The target was a DUF5659 domain-containing protein from Pricia sp.

Target sequence: MYTTSDTALATFLIVSGYPLQGIDYSRPRFKFLFSDSPELKEIASQYIAGRALTEPISFNRINKKVLRILRQQIQWGED

Starting antibody Fv, numbered sequentially along each chain: VH: QVQLQESGPGLVKPSETLSLTCSISGVPISDYQWSWIRQSPGKGLEWIGYITFTGRTNYNPSLKSRLTISVDTSKNQFSLKITSVTAADTAVYYCASADIIFALYFDYWGQGTPVTVSS VL: EIVLTQSPATLSVSPGGRASLSCRASQSVSNYLSWYQQKPGQAPRLVIYGASNRATDISPRFSGSRSGTDFNLTISRMQSGDFAVYFCQQSVDGRYTFGQGTKLEIK

Predicted structure:
Amino acid sequence: MYTTSDTALATFLIVSGYPLQGIDYSRPRFKFLFSDSPELKEIASQYIAGRALTEPISFNRINKKVLRILRQQIQWGED
Amino acid sequence: QVQLQESGPGLVKPSETLSLTCSISGVPISDYQWSWIRQSPGKGLEWIGYITFTGRTNYNPSLKSRLTISVDTSKNQFSLKITSVTAADTAVYYCASADIIFALYFDYWGQGTPVTVSS
Amino acid sequence: EIVLTQSPATLSVSPGGRASLSCRASQSVSNYLSWYQQKPGQAPRLVIYGASNRATDISPRFSGSRSGTDFNLTISRMQSGDFAVYFCQQSVDGRYTFGQGTKLEIK
Repeated sequence: MYTTSDTALATFLIVSGYPLQGIDYSRPRFKFLFSDSPELKEIASQYIAGRALTEPISFNRINKKVLRILRQQIQWGED
Repeated sequence: QVQLQESGPGLVKPSETLSLTCSISGVPISDYQWSWIRQSPGKGLEWIGYITFTGRTNYNPSLKSRLTISVDTSKNQFSLKITSVTAADTAVYYCASADIIFALYFDYWGQGTPVTVSS
Repeated sequence: EIVLTQSPATLSVSPGGRASLSCRASQSVSNYLSWYQQKPGQAPRLVIYGASNRATDISPRFSGSRSGTDFNLTISRMQSGDFAVYFCQQSVDGRYTFGQGTKLEIK
């Protein structure tokens, strides 16, 4: 599993075509969970290096959805 | 209202290329992962692959060498090409959507378009 | 590759009865298992997602459950519209496989 607590990185991975596998809400910080791969790691490294490019309206819309999921602590498959 | 509509030739000759298009309306193309899924009596439902609005693809490994999935965001369309088709590619082809964030199930489906591979 | 094995292939149930359909995954899929209903000439329709959550507008007569890698779909008080083919589907790692289906027919 690839994990991050950086919401903007998680959103960038999602809009880049890497679906979220889940969210771990445990303390001290929540973690976004992704399927690890060399491809994903390369995209993540581009983000970390300040070289990420994305369409800004789409990024903002998906980021808002991710923030709503966090606020409501939604998990896929949970009651 | 969300609509997905498959279009393309219903008959393809062996060894040629199967080519289909899915037209999308009623949702933002960037909110979903866009899949092709086919169904045949012999193999049931089989996921072919997906694309997102950025052009990122993920293909079923069993078909990967023959697949191309493309997206045209200006037309709200995505397409499927399968090269070197055989009778095993005869199926009803669906386009379908999954939420881009979790992508765990398919929300919207096209009506399906039958494709026959025959001489 | 994760294989989903559904049983039985065909299940005969009287109207008003109860049906229980099984789907077994060849390895762990966590709760990432969905059930679809398909009637002749139609696309599949989502019934259950996340192993046990009903999709929008799905009757409470439908319920899903999980025990390890074994998943069940239960339909209580069968109505005419419930007789169809049912498929399970897993979605681990951005890849998707479907079970071969269970045909639920009138006894």

All structures and outcomes described here were computed with a structural model, and remain plausible but unverified predictions.

## Variant 1: VL D93R

VL Asp93, in CDR-L3, hydrogen-bonded to the target's Gln21 and Ser35. (Throughout, residues without a VH or VL label are the target's.) Swapping it for arginine probably made no difference to binding, and the starting design remained the baseline. The arginine only grazed both partners, suggesting that these bonds were dispensable.

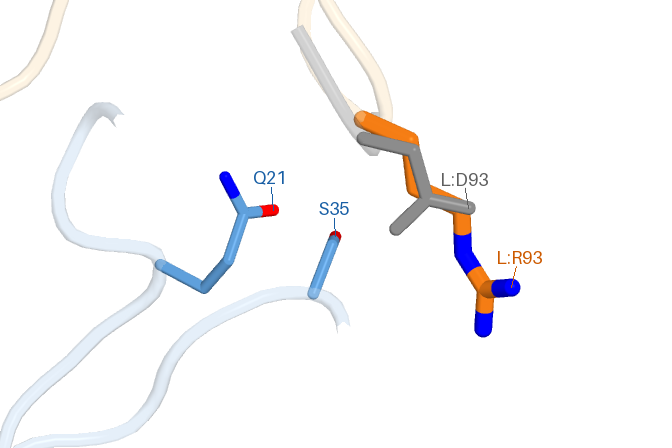
VL D93R near Gln21 and Ser35, with the old side chain gray, the new one orange and target residues blue. In every panel, a dashed line is a polar contact in that particular model; the description keeps to bonds found in a majority of the models.

## Variant 2: VH D31G/F53R/F102M

VH Asp31 formed salt bridges with Arg61 and Lys65, VH Phe53 lay against Val15 and Ser58, and VH Phe102 against Ile69 and Trp76. Introducing the three swaps greatly decreased predicted affinity, and they were discarded. No reliable pose emerged. Losing a charge partner and two aromatic rings together may have been too costly.

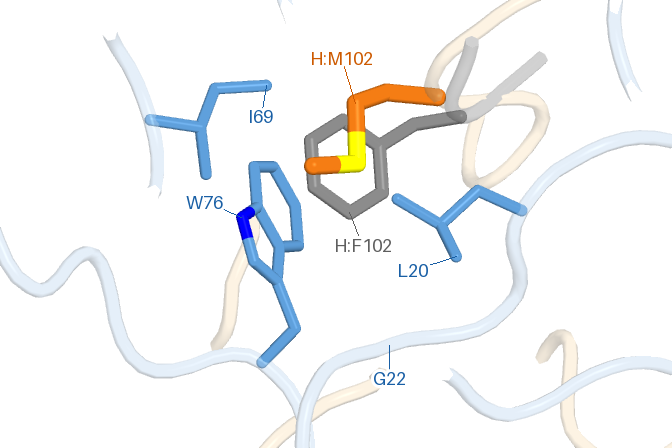
VH F102M with Leu20, Ile69 and Trp76.

## Variant 3: VH Y50W/R56L/L104V

VH Tyr50 hydrogen-bonded to the Gly17 backbone, VH Arg56 lay along Ser16 to Tyr18 and bonded to the latter, and VH Leu104 touched Trp76. With these swaps, the binder was predicted to hold the target more loosely, so the baseline stood. VH Val104 still reached Trp76, but VH Trp50 and VH Leu56 made neither hydrogen bond, a plausible source of the loss.

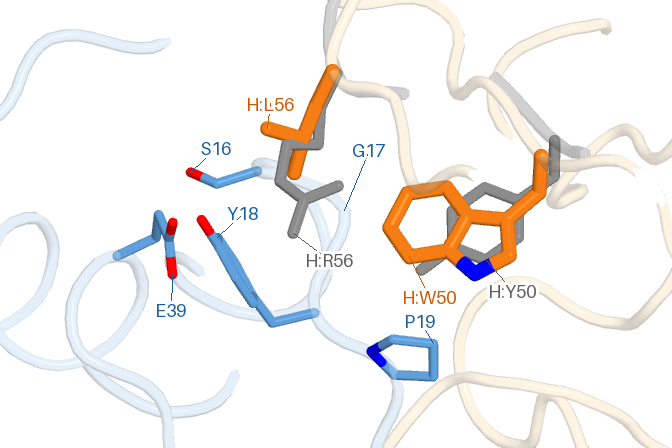
VH R56L/Y50W beside Ser16, Gly17 and Tyr18.

## Variant 4: VH P28V and VL S30R

VH Pro28 rested on Arg61, while VL Ser30 had no stable target contact. Against the baseline, the predicted advantage went to the variant, which replaced it. VH Val28 kept the Arg61 contact. VL Arg30 hydrogen-bonded to the backbones of Gln21 and Gly77 and reached Asp79. Its length and charge probably suited this acidic tail, although neither swap was tested alone.

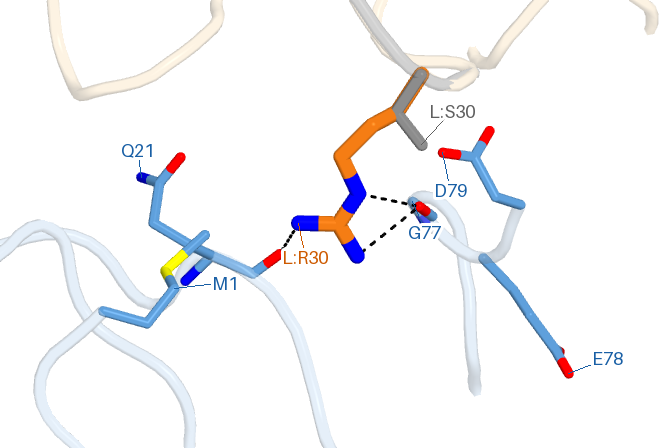
VL S30R among Gln21, Gly77, Glu78 and Asp79.

## Variant 5: VH I101N/A103F and VL N31V

VH Ile101, in CDR-H3, sat among Ile14, Leu20, Ile62, Lys65 and Ile69, with a backbone hydrogen bond to Leu20. VH Ala103 touched Pro19, and VL Asn31 contacted Gly77 and the Glu78 backbone. On this prediction, the swaps would make binding much weaker, and they were dropped. The model found no dependable pose; a polar asparagine in the largely hydrophobic pocket was one possible cause.

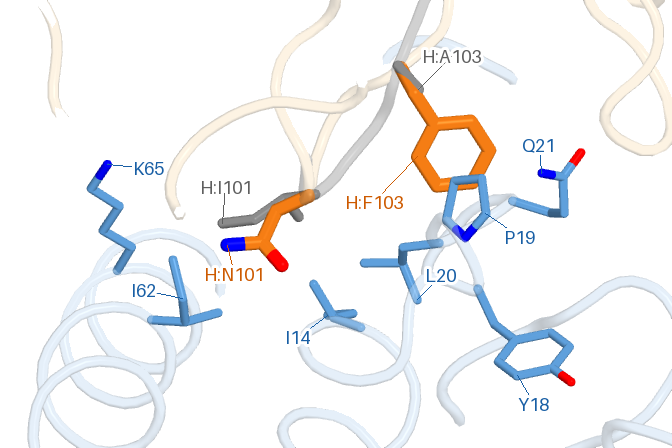
VH I101N/A103F laid onto the baseline pose, near Ile14, Pro19, Leu20 and Ile62.

## Variant 6: VL Y49F/S91D

The framework residue VL Tyr49 leaned on Trp76, and VL Ser91 grazed Gln21. Together the swaps disfavored modelled binding and were not kept. VL Phe49 scarcely met Trp76, and VL Asp91 remained marginal to Gln21. These small contact changes did not explain the result.

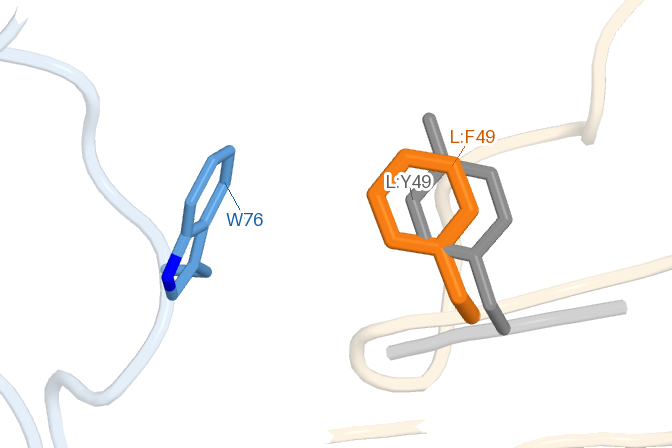
VL Y49F beside Trp76.

## Variant 7: VH F102Y and VL S91W

VH Phe102 spanned Ile69 and Trp76, whereas VL Ser91 hardly reached Gln21. This pair of swaps probably impaired binding and was set aside. VL Trp91 gained contact with Pro19 and Gln21, but VH Tyr102 lost Ile69 and VH Leu104 lost Trp76. Either larger side chain may have disturbed the seating of CDR-H3.

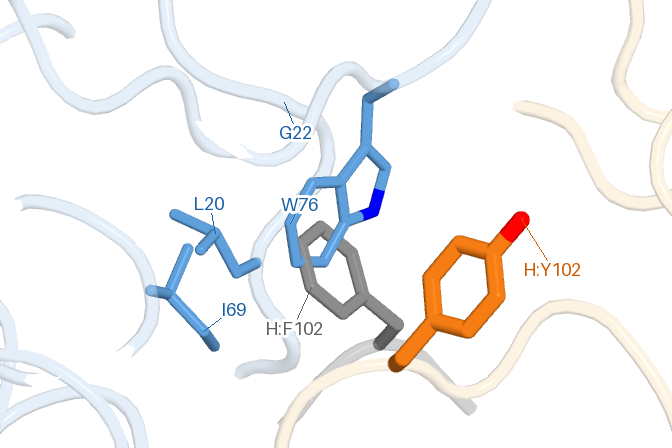
VH F102Y with Leu20, Ile69 and Trp76.

## Variant 8: VL Y49L

VL Tyr49, still against Trp76, was swapped alone. Introducing leucine increased predicted affinity, giving a new baseline. VL Leu49 made no lasting target contact, but VL Tyr32 gained a hydrogen bond to Trp76, and VL Arg30 shifted from Asp79 to Glu78. The benefit was presumably indirect, with removal of the ring letting the target's tail resettle.

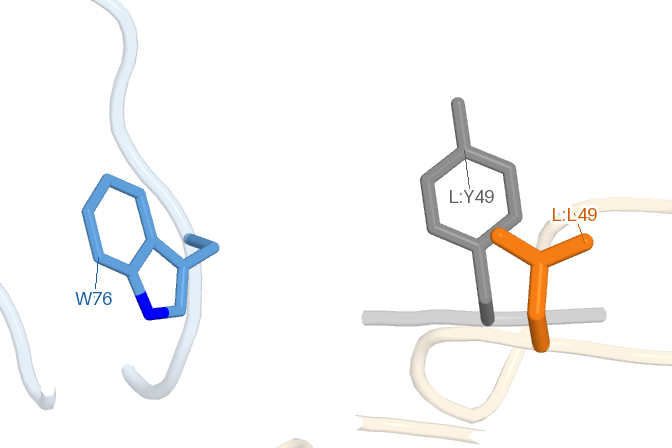
VL Y49L beside Trp76.

## Variant 9: VH Q33N/F53G

VH Gln33 brushed Gly17 and Pro19, and VH Phe53 covered Val15 and Ser58. Once swapped, the binder was expected to bind more loosely, so neither change was retained. VH Asn33 remained peripheral and VH Gly53 lost steady contact. New hydrogen bonds from VH Ser30 to Ser58 and Arg61 apparently could not replace the ring's packing.

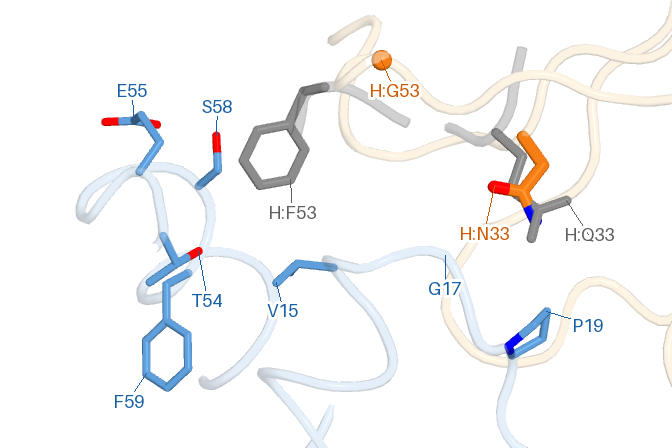
VH F53G/Q33N near Val15, Gly17, Pro19 and Ser58.

## Variant 10: VH D31L/Q33R

VH Asp31 paired with Arg61 and Lys65, while VH Gln33 skimmed Gly17 and Pro19. The predicted advantage lay with the baseline, by a wide margin. VH Leu31 touched Arg61 and Ile62, VH Arg33 bonded to the Gly17 backbone, and VH Asp99 formed a salt bridge with Lys65. Even so, trading an acid for a base near this positively charged helix was probably unfavorable.

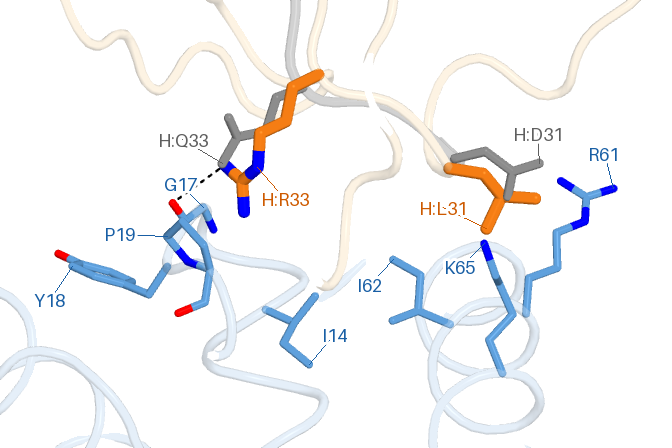
VH D31L/Q33R with Gly17, Pro19, Arg61, Ile62 and Lys65.

## Variant 11: VH I101W and VL R30D/N31Y

VH Ile101 filled the hydrophobic pocket, VL Arg30 contacted Gln21, Gly77 and Glu78, and VL Asn31 bonded to the Gly77 backbone. By this prediction, binding would be far weaker, and the variant was rejected. Its pose was too uncertain to interpret. Tryptophan may have overfilled the pocket, and aspartate may have repelled the acidic tail.

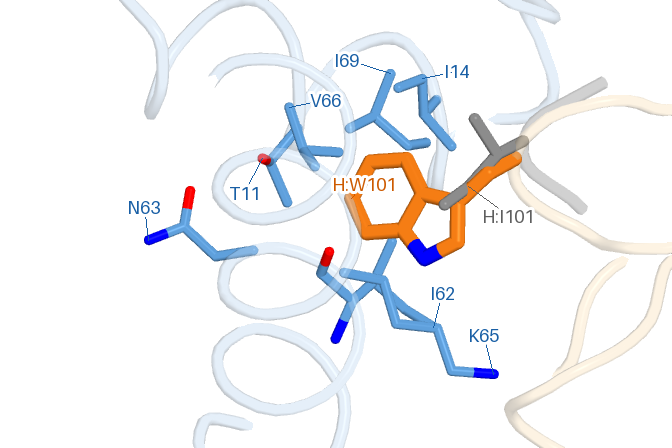
VH I101W laid onto the baseline pose, among Ile14, Ile62, Lys65, Val66 and Ile69.

## Variant 12: VH V28T/L104N and VL Y32K

VH Val28 touched Arg61 and VH Leu104 touched Trp76. VL Tyr32 lay on Trp76 and Gly77, hydrogen-bonding to Trp76 and the Gln21 backbone. The three swaps favored modelled binding, and the variant became the baseline. VH Thr28 only grazed Arg61, VL Lys32 lay against Trp76, and VH Asn104 bonded to the Trp76 backbone. That bond and a positive charge near the acidic tail may have helped, but the contributions could not be separated.

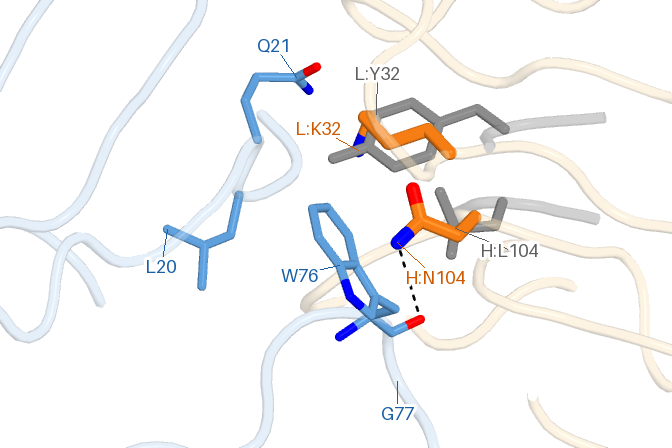
VL Y32K and VH L104N with Gln21, Trp76 and Gly77.

## Variant 13: VH T28L and VL R30G/G94K

VH Thr28 brushed Arg61, VL Arg30 contacted Trp76 and the Gln21 backbone, and VL Gly94 grazed Pro19 and Gln21. These swaps probably impaired binding and were not adopted. VH Leu28 packed against Arg61, and VL Lys94 reached Pro19 and the Leu20 backbone. VL Gly30, however, lost the arginine's contacts, which may have outweighed both gains.

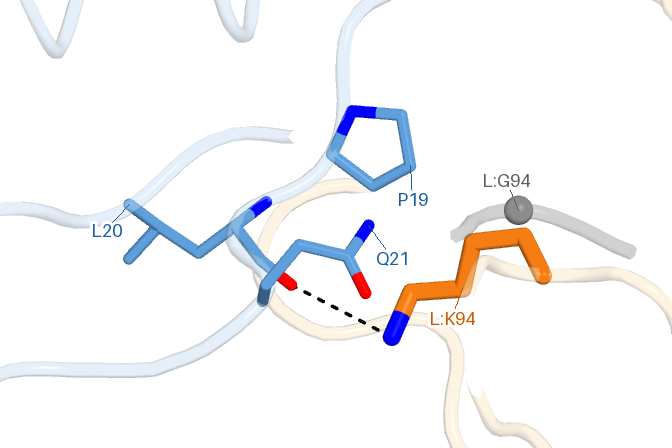
VL G94K beside Pro19, Leu20 and Gln21.

## Variant 14: VH I101L

VH Ile101, still in its pocket, was exchanged for its isomer. Introducing leucine sharply decreased predicted affinity, and isoleucine stayed. The backbone bond to Leu20 survived, but packing against Ile14, Leu20 and Ile62 was lost, and neighboring VH Phe102 left Ile74 and Gln75. The pocket evidently required isoleucine's branching as well as its hydrophobicity.

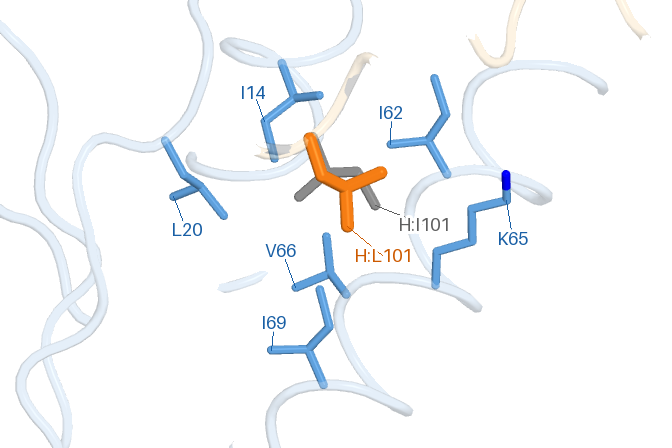
VH I101L among Ile14, Leu20, Ile62, Lys65 and Ile69.

## Variant 15: VH D31A/I101G/F102Y

VH Asp31 bridged Arg61 and Lys65, VH Ile101 occupied the pocket, and VH Phe102 now contacted Leu20, Ile69 and Ile74 through Gly77. With these swaps, the binder was predicted to bind much more loosely, and the baseline held. No credible pose was obtained, perhaps because the pocket was emptied and the salt bridges removed together.

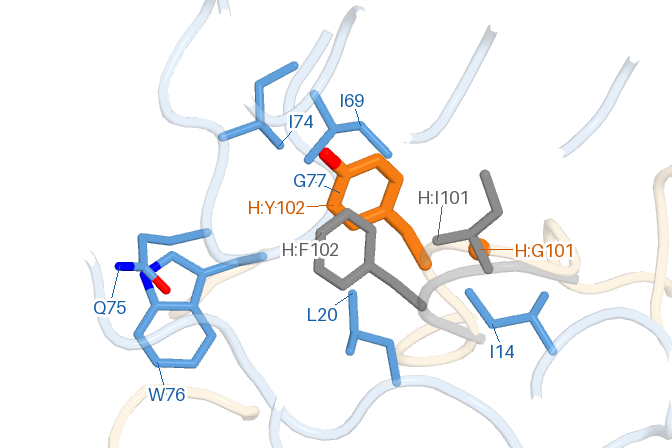
VH F102Y/I101G laid onto the baseline pose, near Ile14, Leu20, Ile69 and Trp76.

## Variant 16: VH F102Y

VH Phe102, between Leu20, Ile69 and the stretch from Ile74 to Gly77, was swapped alone. The predicted advantage went to the baseline, which was kept. The tyrosine bonded to the Ile74 backbone but lost Ile69, while VH Asn104 and VH Tyr105 lost their bonds to the target backbone. Accommodating the hydroxyl probably displaced the loop.

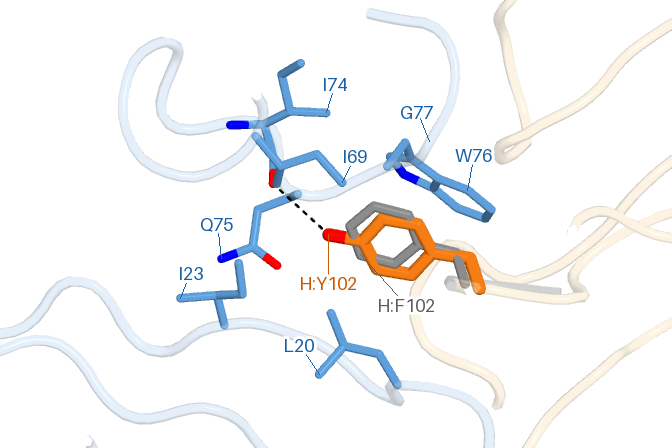
VH F102Y with Leu20, Ile69, Ile74 and Trp76.

## The resulting design and the target's preferences

Variant 12 was the best overall, carrying VH P28T/L104N and VL S30R/Y32K/Y49L. Its interface was modelled with confidence, and its predicted binding was far better than that of the starting design.

Final sequence: VH: QVQLQESGPGLVKPSETLSLTCSISGVTISDYQWSWIRQSPGKGLEWIGYITFTGRTNYNPSLKSRLTISVDTSKNQFSLKITSVTAADTAVYYCASADIIFANYFDYWGQGTPVTVSS VL: EIVLTQSPATLSVSPGGRASLSCRASQSVRNKLSWYQQKPGQAPRLVILGASNRATDISPRFSGSRSGTDFNLTISRMQSGDFAVYFCQQSVDGRYTFGQGTKLEIK

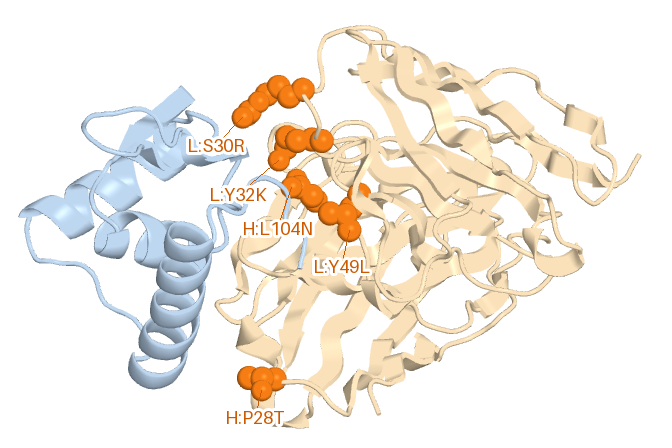
The final complex, with the target pale blue, the binder pale orange and side chains differing from the start as orange spheres.

The predictions favored a closely fitted hydrophobic center: isoleucine at VH 101 in the pocket lined by Ile14, Leu20 and Ile62, and phenylalanine at VH 102 between Ile69 and Trp76. Even leucine and tyrosine, respectively, were disfavored there. Single swaps also supported leucine over tyrosine at VL 49 and showed tolerance at VL 93.

Less certainly, since the evidence came from combined swaps, the predictions favored an acid at VH 31 facing Arg61 and Lys65, an aromatic ring at VH 53 over Val15, and hydrogen-bonding side chains at VH 50 and 56 beside Gly17 and Tyr18. Around Trp76 and the acidic tail, they favored basic residues at VL 30 and 32 and asparagine at VH 104. They argued against removing the VH 31 charge, stripping VL 30 of its arginine, or gaining peripheral contacts at the expense of CDR-H3 packing.